User: The target is acylphosphatase from Methanomicrobiales.

Target sequence: MERITAIARGRVQGVGYRHFVETCARATGVHGYVKNLPDGSVEMVAESSPASLSDFIRYAHARDNPGIHVEQIDVSPGPATGEYRGFRVEW

Starting nanobody, numbered sequentially along the chain: QVQLVESGGGLVQAGGSLRLSCAASGFTSGPYGAAWYRQAPGKEREWVAAISSTGSSTKYADSVKGRFTISRDNAKNTVYLQMNSLKPEDTAVYYCYVFGDGHYWGQGTQVTVSA

Reply: All structures and binding effects here are computational predictions, with no experimental measurements behind them.

User: What does Thr54Lys do in the binder's CDR2?

Reply: This candidate is predicted to bind far more weakly than the starting design. Thr54 hydrogen-bonds to the target's Asp74 through both backbone and side chain. Lysine keeps the backbone bond and reaches the target's Gln72, but loses the side-chain bond and forms no salt bridge. A short hydroxyl side chain seems to suit this spot better.

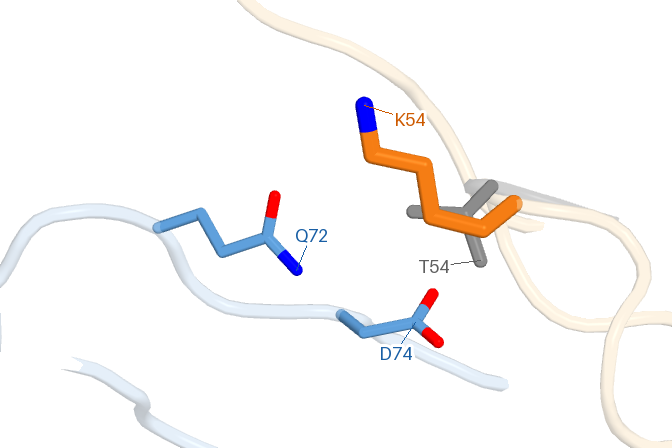
Thr54Lys beside Gln72 and Asp74, with the old side chain gray, the new one orange and target residues blue. The close-ups each come from a single predicted structure, whose polar contacts are dashed; the text goes by what most predictions agree on, which may be fewer bonds.

User: What about His103Ser in CDR3?

Reply: It ranks about the same, so the starting design remains the current lead. Histidine rests against Pro50 in the target's helix, while the smaller serine only grazes it. That histidine contact apparently contributes little.

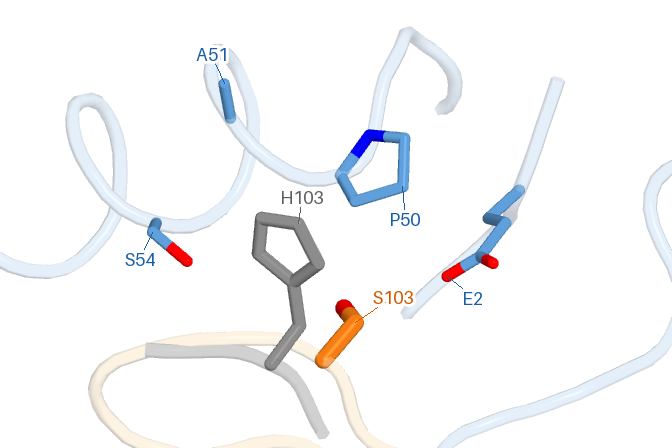
His103Ser near the target's Glu2, Pro50, Ala51 and Ser54.

User: And His103Tyr?

Reply: The modelled interface improves, and this becomes the current lead. Tyrosine keeps the contact with the target's Pro50 and extends to Ala51, so its larger ring plausibly covers more of this nonpolar patch. Elsewhere, the binder's Ser53 trades a hydrogen bond to the target's Asp74 for packing.

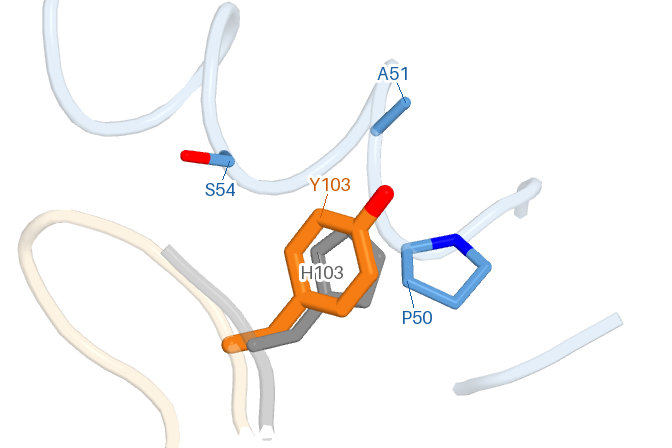
His103Tyr with the target's Pro50, Ala51 and Ser54.

User: How do Ile51Thr and Ser52Tyr fare together in CDR2?

Reply: The pair is predicted to bind much worse than the current lead. Residue 51 hardly meets the target either way. Tyr52 spreads over the target's Ile7, Asp74, Val75 and Ser76, but gives up serine's hydrogen bond to Asp74, and the binder's Ser53 loses its bonds to the Val75 backbone. The ring may push the loop off this strand, though the mutations are not separated.

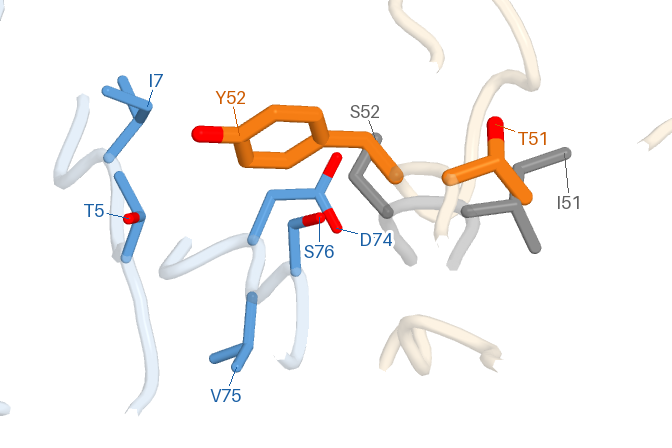
Ser52Tyr and Ile51Thr by the target's Thr5, Ile7, Asp74, Val75 and Ser76.

User: What happens with Ser52Arg plus Thr54Arg?

Reply: The modelled interface deteriorates sharply. Arg54 forms a salt bridge with the target's Asp74, but hydrogen bonds to that aspartate from binder residues 52, 54 and 56 disappear. Arg52 also lands near the target's Arg9, a like charge. The salt bridge seems a poor exchange for a cluster of hydroxyl groups.

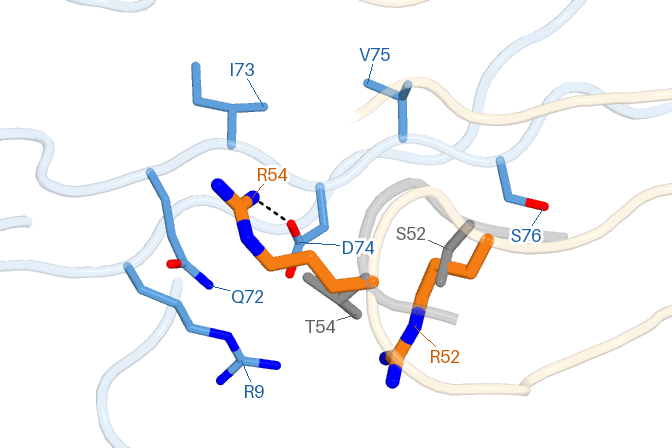
Thr54Arg and Ser52Arg with the target's Arg9 and Gln72 through Ser76.

User: And Ala35Ser in CDR1 with Tyr97Met in CDR3?

Reply: This candidate ranks worse. Ser35 gains a hydrogen bond to the backbone of the target's Pro77, which alanine only brushes. Met97 still lies against Pro77 but loses tyrosine's hydrogen bond to the target's Glu2, and the binder's Trp47 loses contact with the target's Gly78. Either mutation could be responsible.

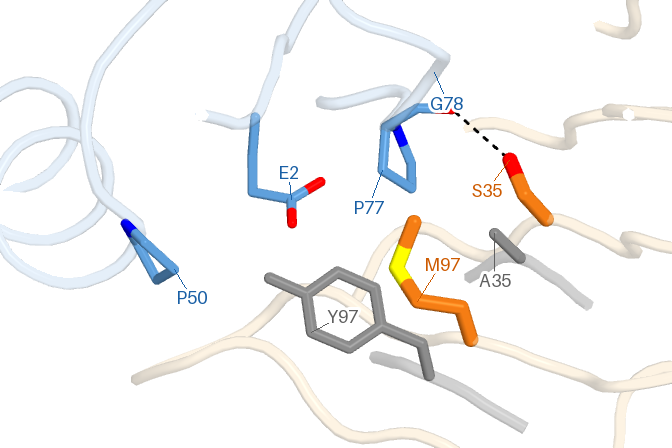
Tyr97Met and Ala35Ser near the target's Glu2, Pro50, Pro77 and Gly78.

User: What does Ala35Thr do alone?

Reply: It is predicted to bind far more weakly. Threonine also hydrogen-bonds to the target's Pro77 backbone, yet the binder's Trp47 again leaves Gly78, and its Tyr97 loses the bond to Glu2. Anything larger than alanine may crowd these neighboring contacts.

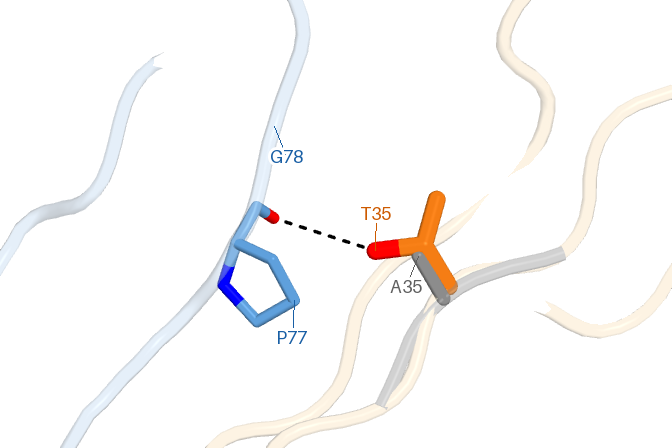
Ala35Thr beside the target's Pro77 and Gly78.

User: How about Tyr103Ile?

Reply: The candidate ranks far worse. Isoleucine touches the target's Glu2 and Pro50 but misses Ala51, while the binder's Trp47 and Phe99 lose the target's Gly78 and Ile57, respectively. Since serine is tolerated at 103, losing Ala51 cannot be the whole explanation; the branched shape may fit poorly.

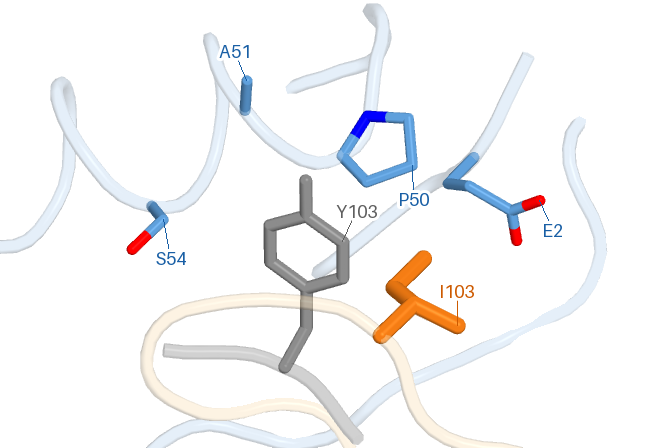
Tyr103Ile among the target's Glu2, Pro50, Ala51 and Ser54.

User: What comes of Ala34Met in CDR1 with Thr54Ser?

Reply: Together they are predicted to bind worse. Residue 34 only skims the target's Pro77 before and after. Ser54 preserves threonine's hydrogen bonds to the target's Asp74 but no longer packs against it. The missing methyl group may matter, although an indirect effect of methionine is also possible.

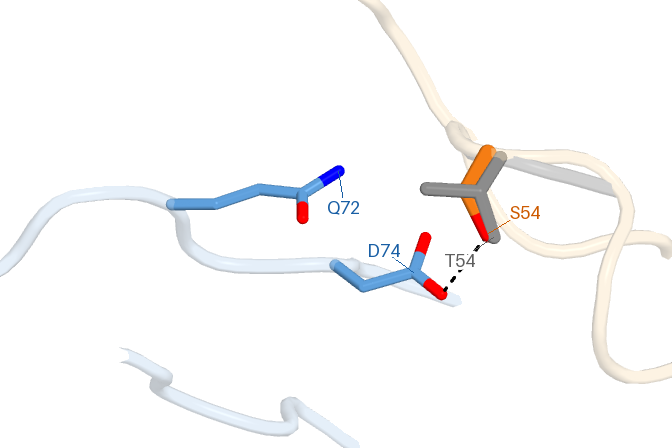
Thr54Ser next to the target's Gln72 and Asp74.

User: What about Phe99Ile in CDR3?

Reply: This one is predicted to bind more tightly and becomes the current lead, keeping Tyr103. Phenylalanine contacts the target's Ile4, Leu53, Ser54, Ile57, Val75 and Pro77, a largely hydrophobic groove between helix and strands. Isoleucine retains only Ile4, Leu53 and Pro77. However, the binder's Ala50 now meets Pro77, and its framework Tyr37 replaces Tyr97 in hydrogen-bonding to Glu2. The smaller side chain may let the surrounding surfaces settle together.

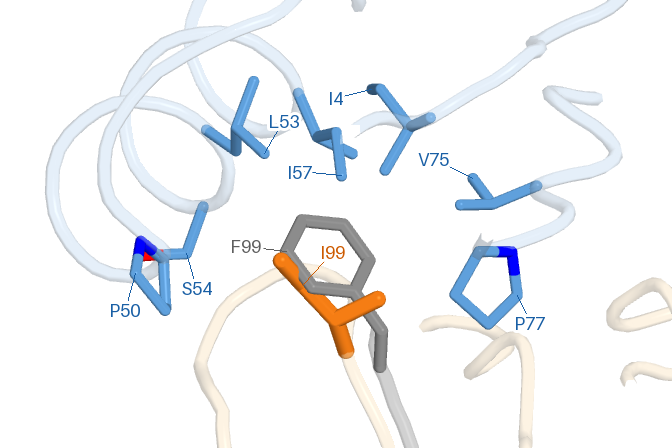
Phe99Ile amid the target's Ile4, Pro50, Leu53, Ser54, Ile57, Val75 and Pro77.

User: And Ser52Tyr combined with the reversal Ile99Phe?

Reply: The modelled interface deteriorates greatly. Phe99 regains the target's Ser54, Ile57 and Val75 but loses Pro77, and the binder's Tyr37 releases Glu2. Tyr52 again forfeits the hydrogen bond to the target's Asp74, while its neighbor Ser53 loses one to the Val75 backbone. Both candidates carrying Tyr52 fare badly, which casts suspicion on it without isolating it.

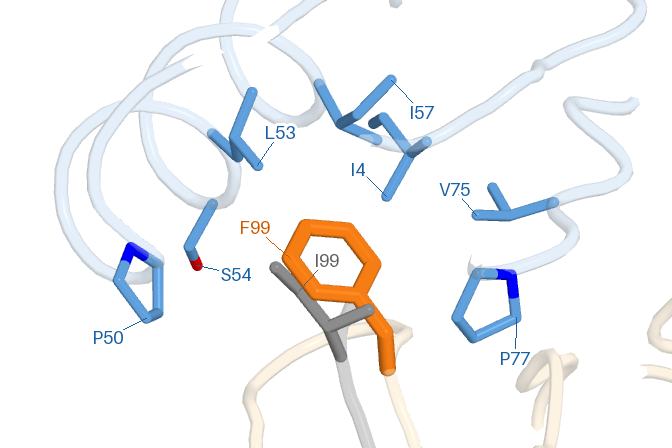
Ile99Phe with the target's Ile4, Pro50, Leu53, Ser54, Ile57, Val75 and Pro77.

User: What does Ile99Tyr give?

Reply: It ranks far worse. The prediction cannot place this binder reliably, so there are no new contacts to interpret. Isoleucine sits against the target's Ile4, Leu53 and Pro77, where a large ring with a polar hydroxyl is plausibly hard to accommodate.

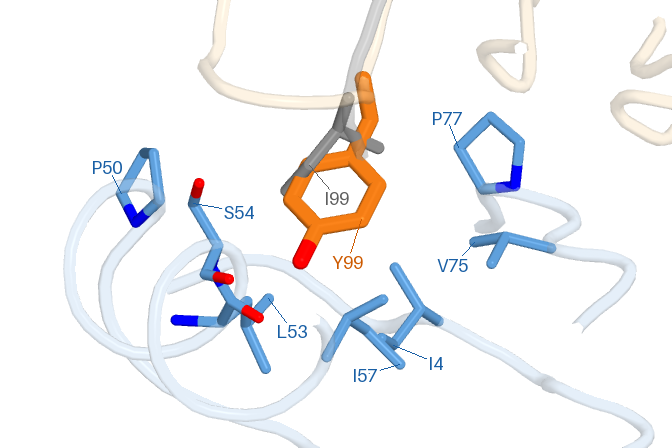
Ile99Tyr and the target's Ile4, Pro50, Leu53, Ser54, Ile57, Val75 and Pro77.

User: How does Ser53Asp fare in CDR2?

Reply: It is predicted to bind more weakly. Serine's side chain hydrogen-bonds to the target's Asp74 and to the Val75 backbone. Aspartate keeps only the bonds made by its own backbone and puts a negative charge beside Asp74. Repulsion and lost bonding probably outweigh new backbone bonds from the binder's Gly100 and Gly102 to the target's Ser54.

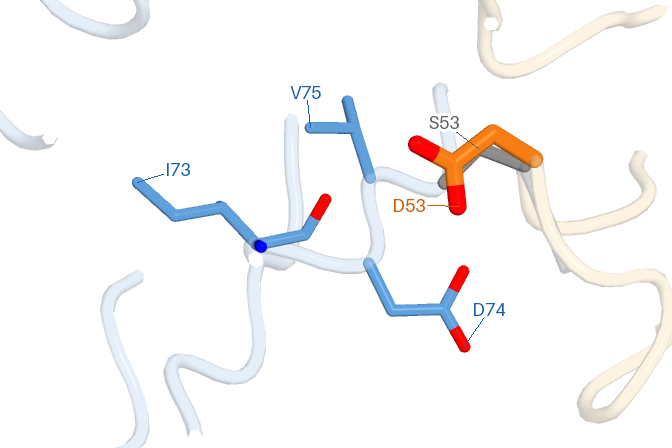
Ser53Asp alongside the target's Ile73, Asp74 and Val75.

User: What about Ser53Thr with Gly102Asp in CDR3?

Reply: The pair is predicted to bind better, and both mutations enter the current lead. Thr53 preserves the bonds to the target's Val75 and trades a side-chain hydrogen bond to Asp74 for packing. Residue 102 only grazes the target's Ser54, before and after. Nearby, the binder's Ile99 gains contact with Ser54, and its Asp101 switches its salt bridge from the target's Arg58 to Arg63 while bonding to Arg58 through its backbone. Neither mutation can take the credit alone.

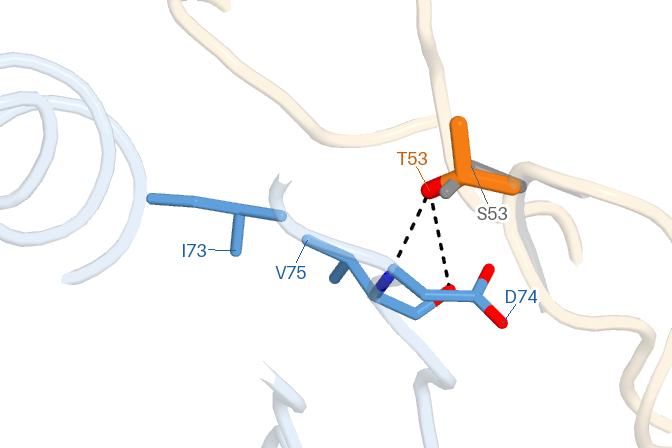
Ser53Thr against the target's Ile73, Asp74 and Val75.

User: And Tyr97Glu?

Reply: The modelled interface deteriorates markedly. In the current lead, Tyr97 lies against the target's Pro50 and Pro77. Glutamate loses both and brings a like charge close to the target's Glu2, so it probably suffers from repulsion as well as lost packing.

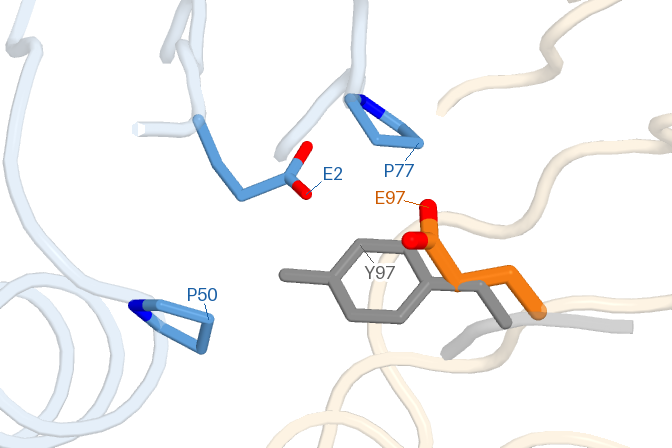
Tyr97Glu near the target's Glu2, Pro50 and Pro77.

User: What follows from Ala50Ile in CDR2 with Tyr103Leu?

Reply: This candidate is predicted to bind much worse. Ile50 contacts the target's Pro77, as alanine does, while Leu103 keeps Pro50 but exchanges Ala51 for Glu2. The binder shifts, with its Ala35, Tyr37 and Trp47 losing Pro77, Glu2 and Gly78, respectively. Crowding at 50 or a poor fit at 103 could be the cause.

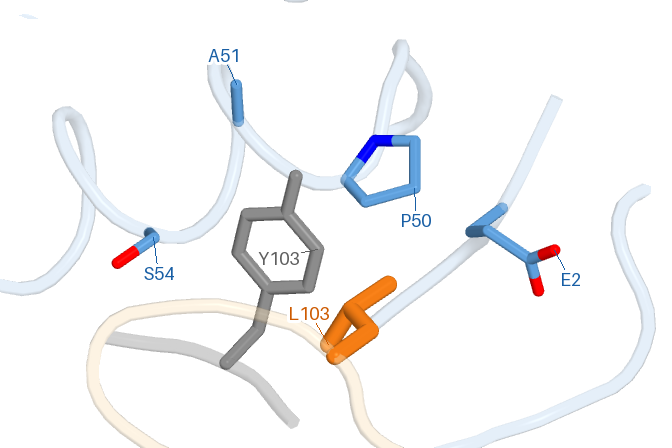
Tyr103Leu with the target's Glu2, Pro50, Ala51 and Ser54.

User: How about Thr53Met?

Reply: It ranks worse. Methionine adds packing against the target's Val75 but has no hydroxyl to bond with that residue's backbone. The binder's Asp101 also loses its salt bridge to the target's Arg63. As with aspartate at 53, the missing hydroxyl is a likely cost.

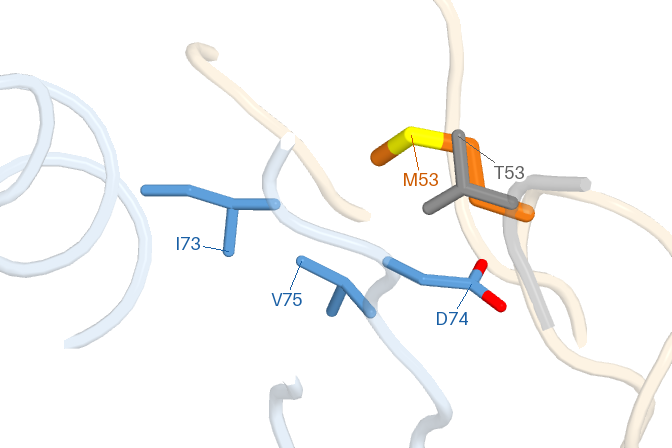
Thr53Met beside the target's Ile73, Asp74 and Val75.

User: What does Tyr103Gly do?

Reply: It is predicted to bind far more weakly. Without the ring, residue 103 loses the target's Ala51 and scarcely reaches Pro50. The binder's Tyr32 gains the target's Ile57 and Val75, but its Ala35 and Ala50 leave Pro77 and its Tyr37 releases Glu2. Glycine's flexibility may add to the damage, since serine is tolerated here in the starting design.

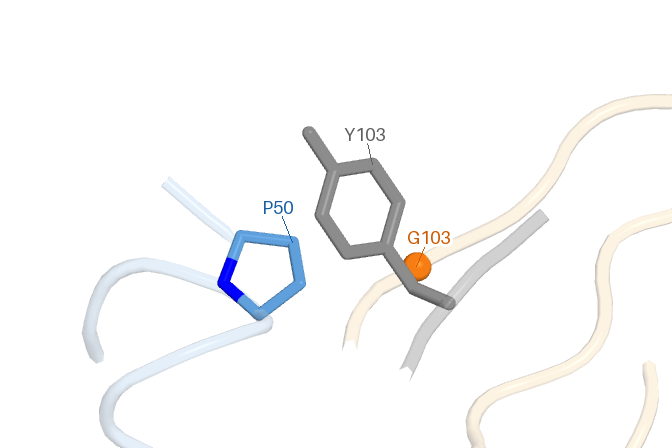
Tyr103Gly near the target's Pro50, with the old binder laid onto the new pose.

User: And Ser56Asn in CDR2?

Reply: The ranking is essentially unchanged, and the current lead stays. Serine hydrogen-bonds to the target's Asp74, whereas asparagine makes only glancing contact, suggesting that this particular bond is dispensable.

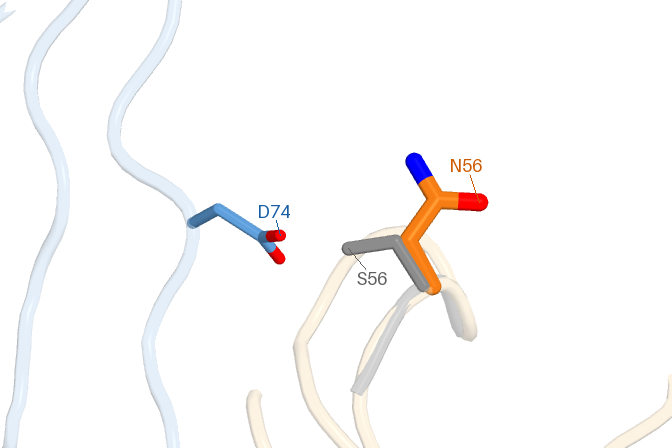
Ser56Asn by the target's Asp74.

User: Which design is best overall?

Reply: The one carrying Ser53Thr, Phe99Ile, Gly102Asp and His103Tyr. It ranks far better than the start, and its interface is predicted with confidence.

Final sequence: QVQLVESGGGLVQAGGSLRLSCAASGFTSGPYGAAWYRQAPGKEREWVAAISTTGSSTKYADSVKGRFTISRDNAKNTVYLQMNSLKPEDTAVYYCYVIGDDYYWGQGTQVTVSA

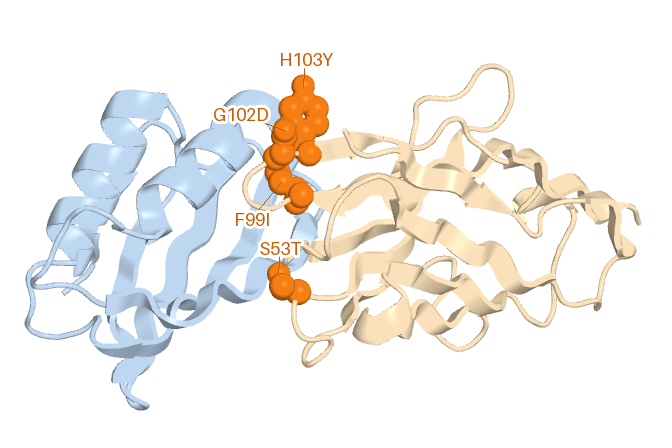
The whole final complex, with the target pale blue, the binder pale orange and side chains that differ from the start as orange spheres.

User: What does this target want from a binder?

Reply: Along the target's strand at Asp74 and Val75, the predictions favor small hydroxyl side chains: the binder's Ser52, Thr53 and Thr54, with position 56 more forgiving. Candidates with bulky or charged residues at 52 to 54 rank worse, even when they gain a salt bridge.

In the groove by the target's Ile4, Leu53 and Pro77, they favor isoleucine at binder position 99 over an aromatic ring. Tyrosine is preferred at 97, against the target's Pro50 and Pro77, and at 103, over Pro50 and Ala51. Small alanines at 35 and 50 appear to leave room for Pro77. Around the edges, the binder's Trp47 covers the target's Gly78 and Pro79, its Tyr37 and Arg45 engage Glu2, and its Asp101 meets Arg58 and Arg63, though these binder positions are not varied.

The predictions argue against acidic side chains beside the target's Glu2 or Asp74, larger residues at binder position 35, and isoleucine or glycine at 103. Throughout, they favor side chains that fit without disturbing their neighbors over those that simply touch more of the target.